Client: How does a nanobody grip a largely helical surface where methionines, alanines and a proline lie among charged side chains? My target is a DUF86 domain-containing protein from Glycomyces.

Target sequence: MSETQGTQAIIAKRLQLMGKLLDRLESIAPDDLEHRDPDDIVRLAVERIVTQVVDIAVSINQHLAAEHLGRAAQNYRESFELVVETGAISSDMAANLGPSTGMRNVLIHEYLETDTGMLAAAVPMAITGYRDYIRSVARFVS

Starting nanobody: EVQLVESGGGLVQAGGSLRLSCVASGITFNLPFMAWYRQPPGNERDWVATIWGDSIKYADSVKGRFTVSRDNAKNTLYLQMNSLEPEDTATYYCWDVDRQIWGQGTLVTVSS

Predicted starting complex, target first:
């Protein structure tokens, strides 16, 4: 298997996992997410899924940047800037999704009740935005 | 250097309206993921509303009275506040989730 074919297979598996996580997120996210306590099990599951989706996307961005540009992003936000340079996603898509890396950092490092509104607003956009990301990257690598 | 600057605060009578602006400077871009917070005098900072793309959520205390909007061409986020009540008295802040930066705040005082 050539190096390019190996990369396509790795990315395809990661896109499939992202898709499954987004389906799960859509099925479990409650209407009242912003009113749930920080230790609520459903809220913790939503936070975990969102974090995983961002982590997988950054991993894909890094693989594409390495393969097509010979470069590696120094941080999560930069990975979205680099993957635009490959042509895999548009600059508008990167501008819309890159801020999810800031949200991911908040979810990992801080438990603030004031952040529940942030997460609740983010869930619908993450679902639609990352489904668009999957389509764009799948088209690019096919 | 990226900065957020709020404006539009002031003294208003109960039942009145104000429109706050949050202008991002130092870059030209969409403002896809932003929030409004407020800090009443002597109290903790409270969440007011969040916008990401077309997704907007409001705190229960402001639903139906406050509306978030944006003008991406001007890098500006707005908060339209109607039917103001004395408990809405606070310093209002905008927050950029992506860059984790706060504006300096703009004071809203609602008199009875």
């Amino acid at each position: 298997m050539s190096e390019t074919q190996g990369t396509q297979a790795i990315i395809a598996k990661r896109l499939q996992l992202m898709g499954k996580l987004l389906d799960r997120l859509e099925s479990i996210a409650p209407d009242d997410l912003e009113h749930r306590d920080p230790d609520d099990i459903v809220r913790l599951a939503v936070e975990r899924i969102v974090t995983q989706v961002v982590d997988i996307a950054v991993s894909i961005n890094q693989h594409l940047a390495a393969e097509h540009l010979g470069r590696a992003a120094q941080n999560y936000r930069e990975s979205f800037e680099l993957v635009v340079e490959t042509g895999a996603i548009s600059s508008d898509m990167a501008a819309n999704l890159g801020p999810s890396t800031g949200m991911r950092n908040v979810l990992i490092h801080e438990y603030l009740e004031t952040d529940t509104g942030m997460l609740a607003a983010a869930v619908p956009m993450a679902i639609t935005g990352y489904r668009d990301y999957i389509r764009s990257v799948a088209r690019f690598v096919s | 250097e990226v900065q957020l600057v709020e404006s539009g605060g002031g003294l208003v009578q109960a039942g009145g309206s104000l429109r706050l602006s949050c202008v991002a400077s130092g870059i030209t871009f969409n403002l896809p993921f932003m929030a409004w917070y407020r800090q009443p005098p002597g109290n903790e900072r409270d969440w007011v509303a969040t916008i990401w793309g077309d997704s907007i959520k409001y705190a229960d205390s402001v639903k139906g009275r406050f509306t978030v909007s944006r003008d991406n061409a001007k890098n500006t986020l707005y908060l339209q506040m109607n039917s103001l009540e004395p408990e809405d008295t606070a310093t209002y802040y905008c927050w950029d989730v992506d860059r984790q930066i706060w504006g300096q705040g703009t004071l809203v005082t609602v008199s009875s």

Consultant: It has to cover the greasy parts while finding partners for the polar groups it buries. All structures and binding effects here are computed, not measured. Numbering is sequential along each chain rather than by an antibody scheme. Each trial is compared with the parent sequence, the best design so far.

Client: Is the binder improved by F33H with V97I?

Consultant: It appears not; predicted binding worsens sharply. In the parent sequence, Phe33 in CDR1 and Val97 in CDR3 both touch target Met103 and Met118. The variant has no reliable placement, but polar histidine may suit that greasy patch poorly.

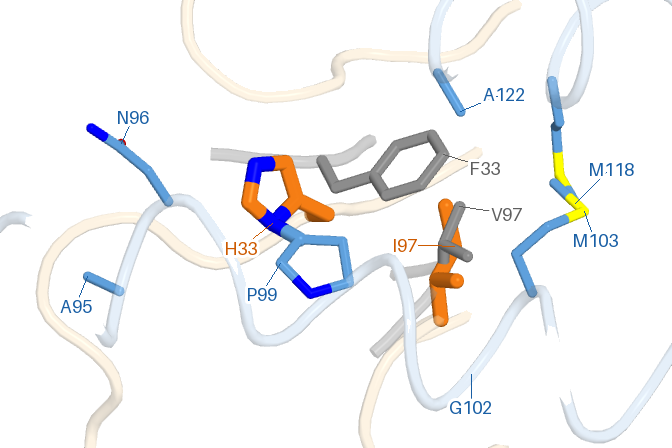
F33H and V97I near target Pro99, Met103 and Met118, with old side chains gray, new ones orange and target residues blue. Only one of the repeated predictions is pictured each time, with dashes for its possible hydrogen bonds; a bond that most other predictions lack is treated as absent in the text.

Client: Does S55R with D98N impair binding?

Consultant: Yes, severely in the prediction, leaving no trustworthy pose. Ser55 in CDR2 normally hydrogen-bonds to the backbone of target Ala121, and Asp98 in CDR3 forms a salt bridge with target Arg77. Arginine may crowd the first site, and neutral asparagine cannot preserve the charge pair.

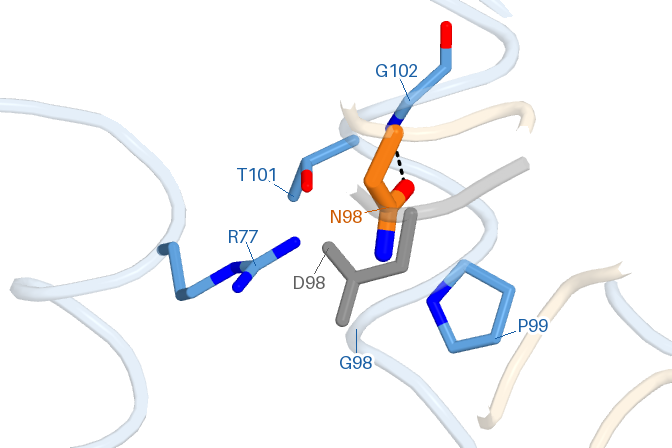
D98N beside target Arg77 and Pro99.

Client: Does F33R with D98L compromise binding?

Consultant: Yes, predicted binding falls steeply, and the placement is uncertain. Arginine would bring charge to Phe33's nonpolar patch, while leucine offers target Arg77 no acid. Either could be costly.

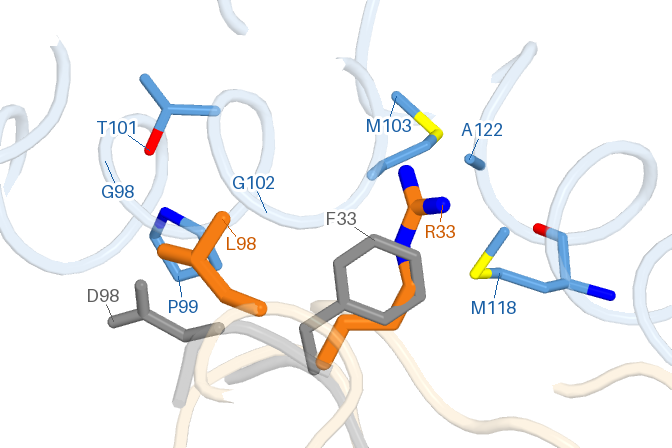
F33R and D98L laid onto the parent pose, near target Pro99, Met103 and Met118.

Client: With F33W and W52F, does it hold on as well as before?

Consultant: No, it is predicted to hold far less well. Trp52 in CDR2 lies against target Ser100, Ala122 and Met125 and hydrogen-bonds to the Asn96 backbone. Phenylalanine is smaller and lacks a side-chain donor, while position 33 grows. With no dependable pose, the cause stays open.

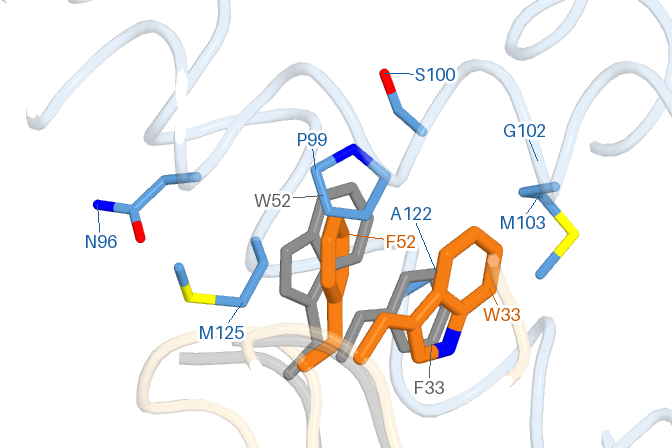
F33W and W52F near target Asn96, Met103 and Met125.

Client: Your verdict on F29R with V97Y: tighter, looser or the same?

Consultant: Tighter, by prediction, so both substitutions carry forward. Position 29 in CDR1 makes no lasting contact either way. Tyr97 keeps valine's contact with target Met118 and trades Met103 for a hydrogen bond to Asp115. That bond plausibly helps, although binder Trp95 loses target Val106 and Met118.

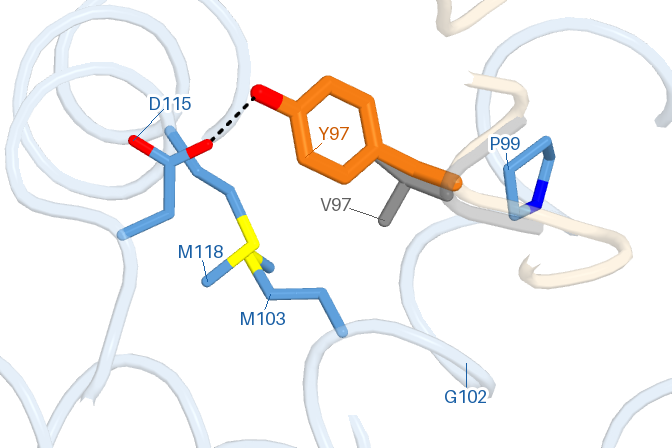
V97Y near target Met103, Asp115 and Met118.

Client: I'm deciding whether to order T50Y with D98F. Better or worse?

Consultant: Much worse in the prediction, with no credible docking. Small Thr50 in CDR2 rests against target Ala121, where tyrosine may not fit, and phenylalanine removes the charge facing target Arg77.

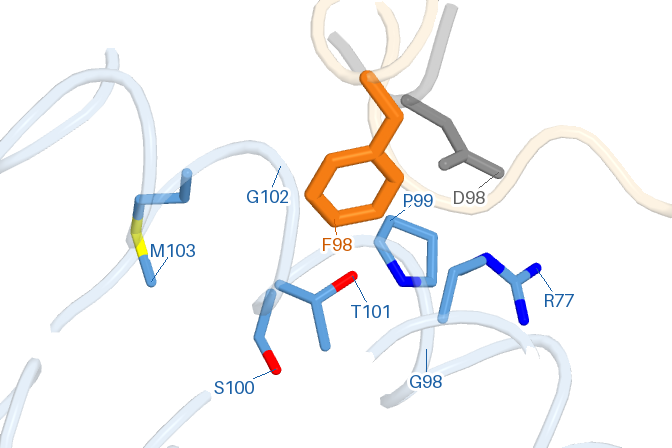
D98F laid onto the parent pose, near target Arg77 and Pro99.

Client: Is the binder improved by R29D with W52K?

Consultant: It appears not; computed binding drops heavily and the pose is unresolved. Arg29 has no persistent contact to lose, so I suspect the replacement of Trp52's broad ring, which covers target Met103, Ala122 and Met125, by a slender, charged chain.

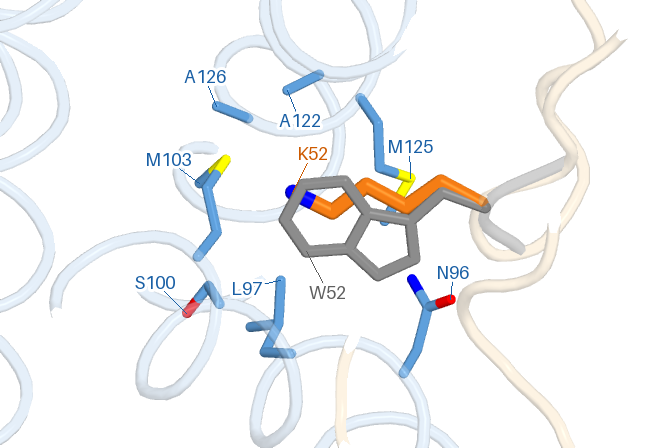
W52K laid onto the parent pose, near target Met103, Ala122 and Met125.

Client: Does P32V impair binding?

Consultant: No, it greatly improves predicted binding and joins the parent sequence. Pro32 in CDR1 only grazes target Ala95, Asn96 and Pro99, whereas valine settles against Pro99. Binder Gln100 also gains contact with target Gly102. The branched nonpolar side chain probably fits the proline ring more snugly.

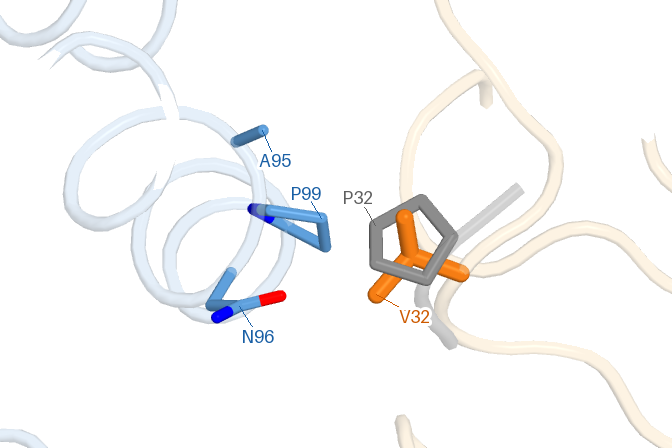
P32V beside target Ala95, Asn96 and Pro99.

Client: Does F33W with D98E compromise binding?

Consultant: Yes, substantially, according to the prediction. Trp33 keeps phenylalanine's contacts with target Pro99, Met103 and Met118. Glu98 keeps the salt bridge but otherwise lies less closely against target Arg77, and binder Gln100 loses target Gly102. These modest changes don't explain so large a drop.

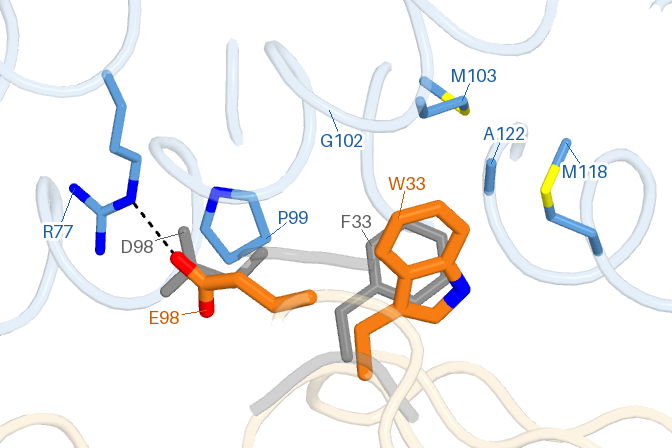
F33W and D98E near target Arg77, Pro99 and Met103.

Client: With K57S and Y97H, does it hold on as well?

Consultant: No, it is predicted to hold less well, and the pose shifts. In CDR2, Ser57 gains a hydrogen bond to the backbone of target Ala120 but gives up lysine's salt bridge with Glu34. His97 still bonds to target Asp115 but no longer reaches Val106. Shorter side chains may simply span too little.

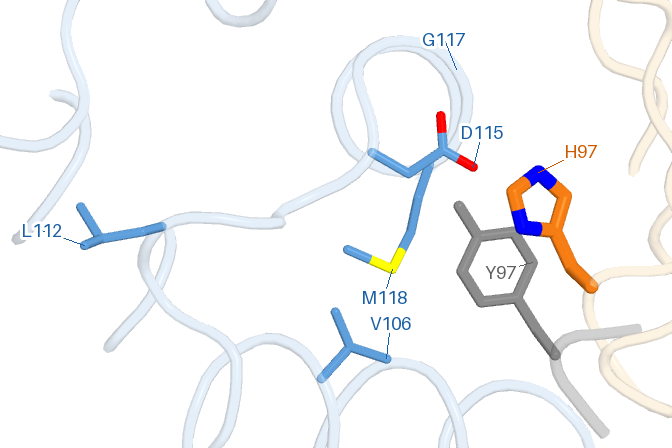
Y97H near target Val106, Asp115 and Met118.

Client: Your verdict on F33W with Y97P?

Consultant: Tighter, as modelled, and both are kept. Trp33 leaves target Pro99, retains Met103 and Met118, adds Gly102 and hydrogen-bonds to Asp115. Pro97 touches Asp115 without tyrosine's hydrogen bond, and framework Tyr37 gains a bond to the backbone of target Thr116. Since F33W also appears in poorer variants, its value may depend on proline making room.

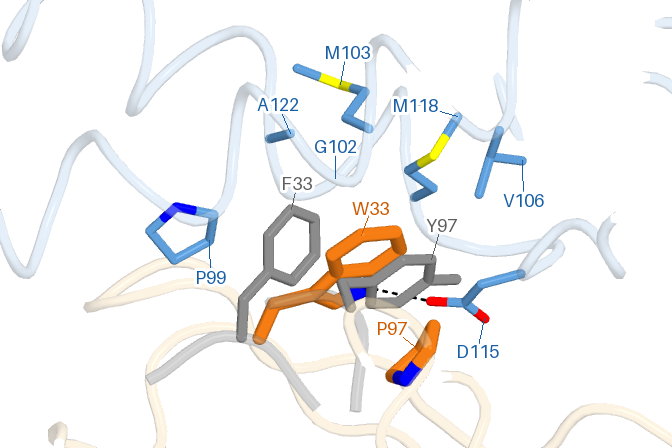
F33W and Y97P near target Met103, Asp115 and Met118.

Client: If I order W52V with P97A, do I get better or worse binding?

Consultant: Far worse, by prediction, with a shifted pose. Val52 keeps target Ala121, Ala122 and Met125 but loses tryptophan's reach to Pro99, Ser100 and Met103. Ala97 touches target Met118 instead of Asp115, and Trp33's hydrogen bond to Asp115 disappears. Valine probably underfills the site, though either substitution could contribute.

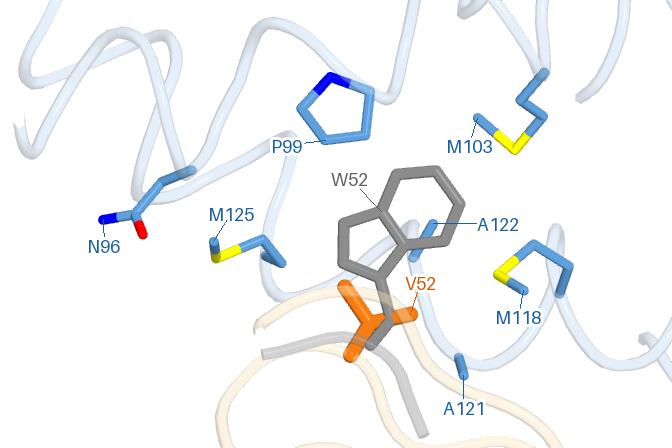
W52V near target Pro99, Met103 and Met125.

Client: Is the binder improved by Q100R?

Consultant: It appears not; predicted binding is much weaker. Gln100 in CDR3 now lies along target Leu112 and Glu113, hydrogen-bonding to the latter's backbone. Arginine makes no stable contact, and binder Trp95 and Trp102 lose contacts with the same loop. Fit seems to matter more here than a charge opposite to Glu113.

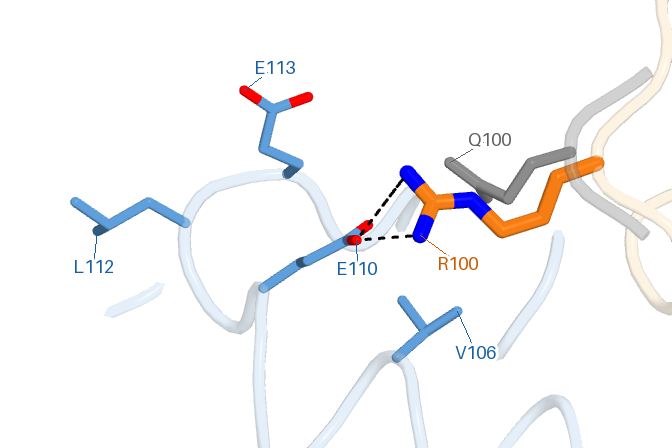
Q100R near target Leu112 and Glu113.

Client: Does S55I with Q100K impair binding?

Consultant: Yes, predicted binding is impaired. Ile55 touches target Pro124 and Met125 but lacks serine's hydroxyl and loses the bond to the Ala121 backbone. Lys100, like arginine, fails to engage the target loop. Each substitution gives up a backbone hydrogen bond, so both may share the cost.

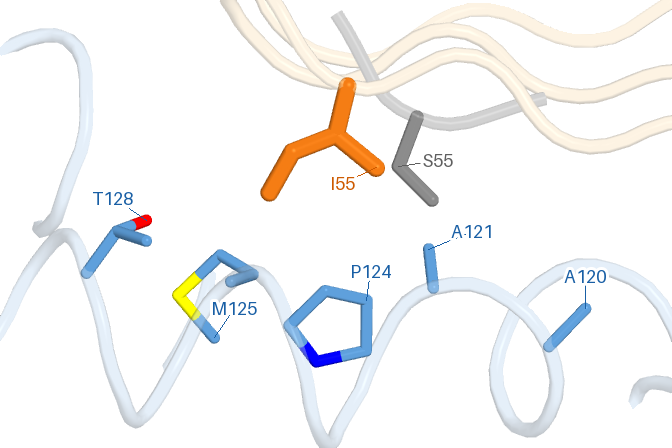
S55I near target Ala121, Pro124 and Met125.

Client: Does R29K with D98N compromise binding?

Consultant: Yes, heavily in the prediction. Arg29 sits against target Arg77 despite their like charges, while Lys29 merely brushes target Ser91. Asn98 reduces the salt bridge with Arg77 to a hydrogen bond, presumably a weaker anchor, and binder Trp33 loses target Asp115.

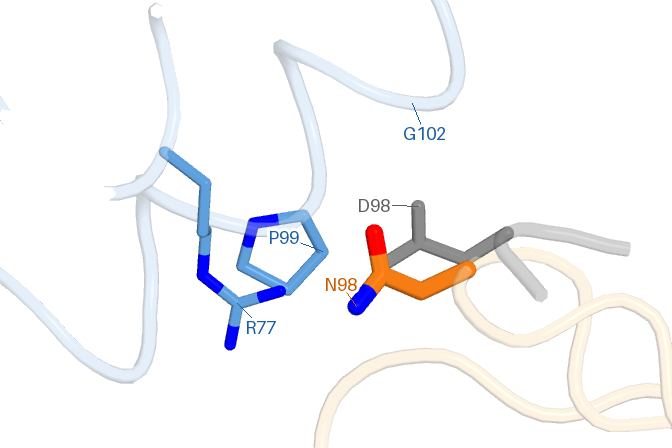
D98N beside target Arg77 and Pro99.

Client: With R29W and S55E, does it hold on as well?

Consultant: No, its predicted hold is far weaker. Trp29 only skims target Arg77. Glu55 loses serine's bond to the backbone of target Ala121 and brings charge against nonpolar Pro124 and Met125, probably an unfavorable exchange. Binder Trp33 and Tyr37 also lose their bonds to the target loop.

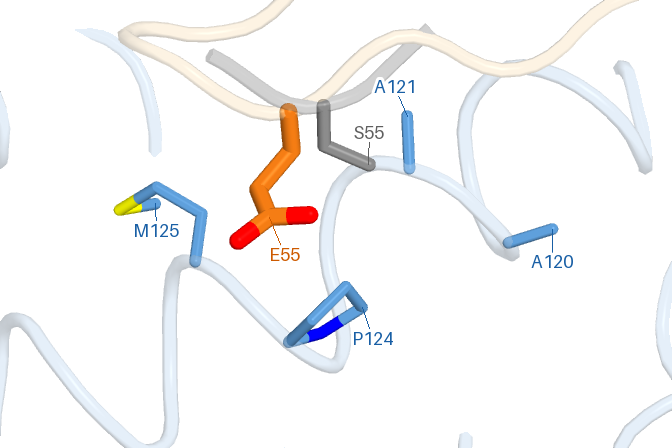
S55E near target Ala121, Pro124 and Met125.

Client: Your verdict on V32N?

Consultant: Much looser, as computed. Asn32 hydrogen-bonds to the backbone of target Ala95 and touches Asn96, but abandons valine's contact with Pro99. Binder Trp33 also loses target Asp115. The new polar bond apparently cannot repay the disturbed fit.

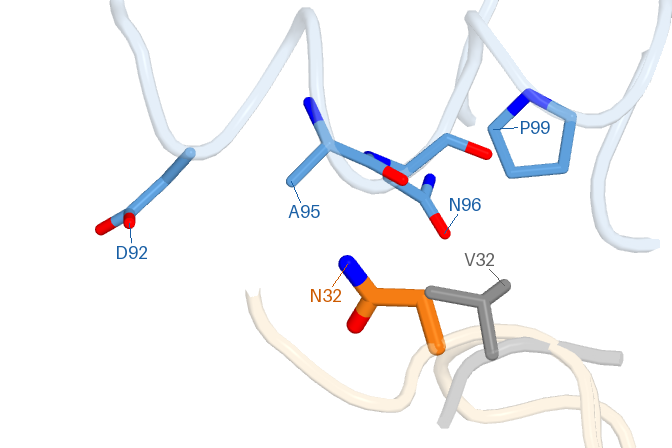
V32N near target Ala95, Asn96 and Pro99.

Client: Which design comes out best?

Consultant: The one from trial 11, carrying F29R, P32V, F33W and V97P relative to the start. Its predicted binding is far better, and its interface is modelled with confidence.

Final sequence: EVQLVESGGGLVQAGGSLRLSCVASGITRNLVWMAWYRQPPGNERDWVATIWGDSIKYADSVKGRFTVSRDNAKNTLYLQMNSLEPEDTATYYCWDPDRQIWGQGTLVTVSS

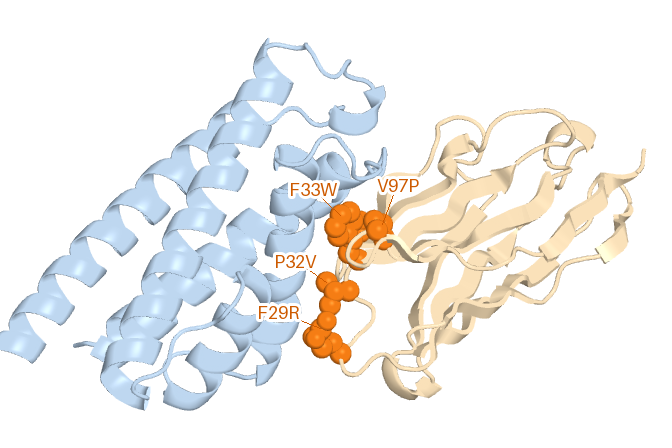
The final complex, with the target pale blue, the binder pale orange and side chains that differ from the start as orange spheres.

Client: So what does this target want from a binder?

Consultant: The predictions favor a nonpolar center with well-placed polar anchors. Binder Val32 meets target Pro99, and Trp52 spreads from there to Met125. Trp33, accompanied by compact Pro97, covers target Met103 and Met118 and bonds to Asp115, as do binder Tyr37 and Thr50. Around them, Asp98 pairs with target Arg77, small Ser55 bonds to the Ala121 backbone, and neutral Gln100 to the Glu113 backbone.

The clearest lessons, from single substitutions, are to favor valine over proline or asparagine at 32, and glutamine over arginine at 100. The paired trials more tentatively argue against shrinking Trp52, enlarging Ser55, replacing Asp98, or putting charge against the target's methionines.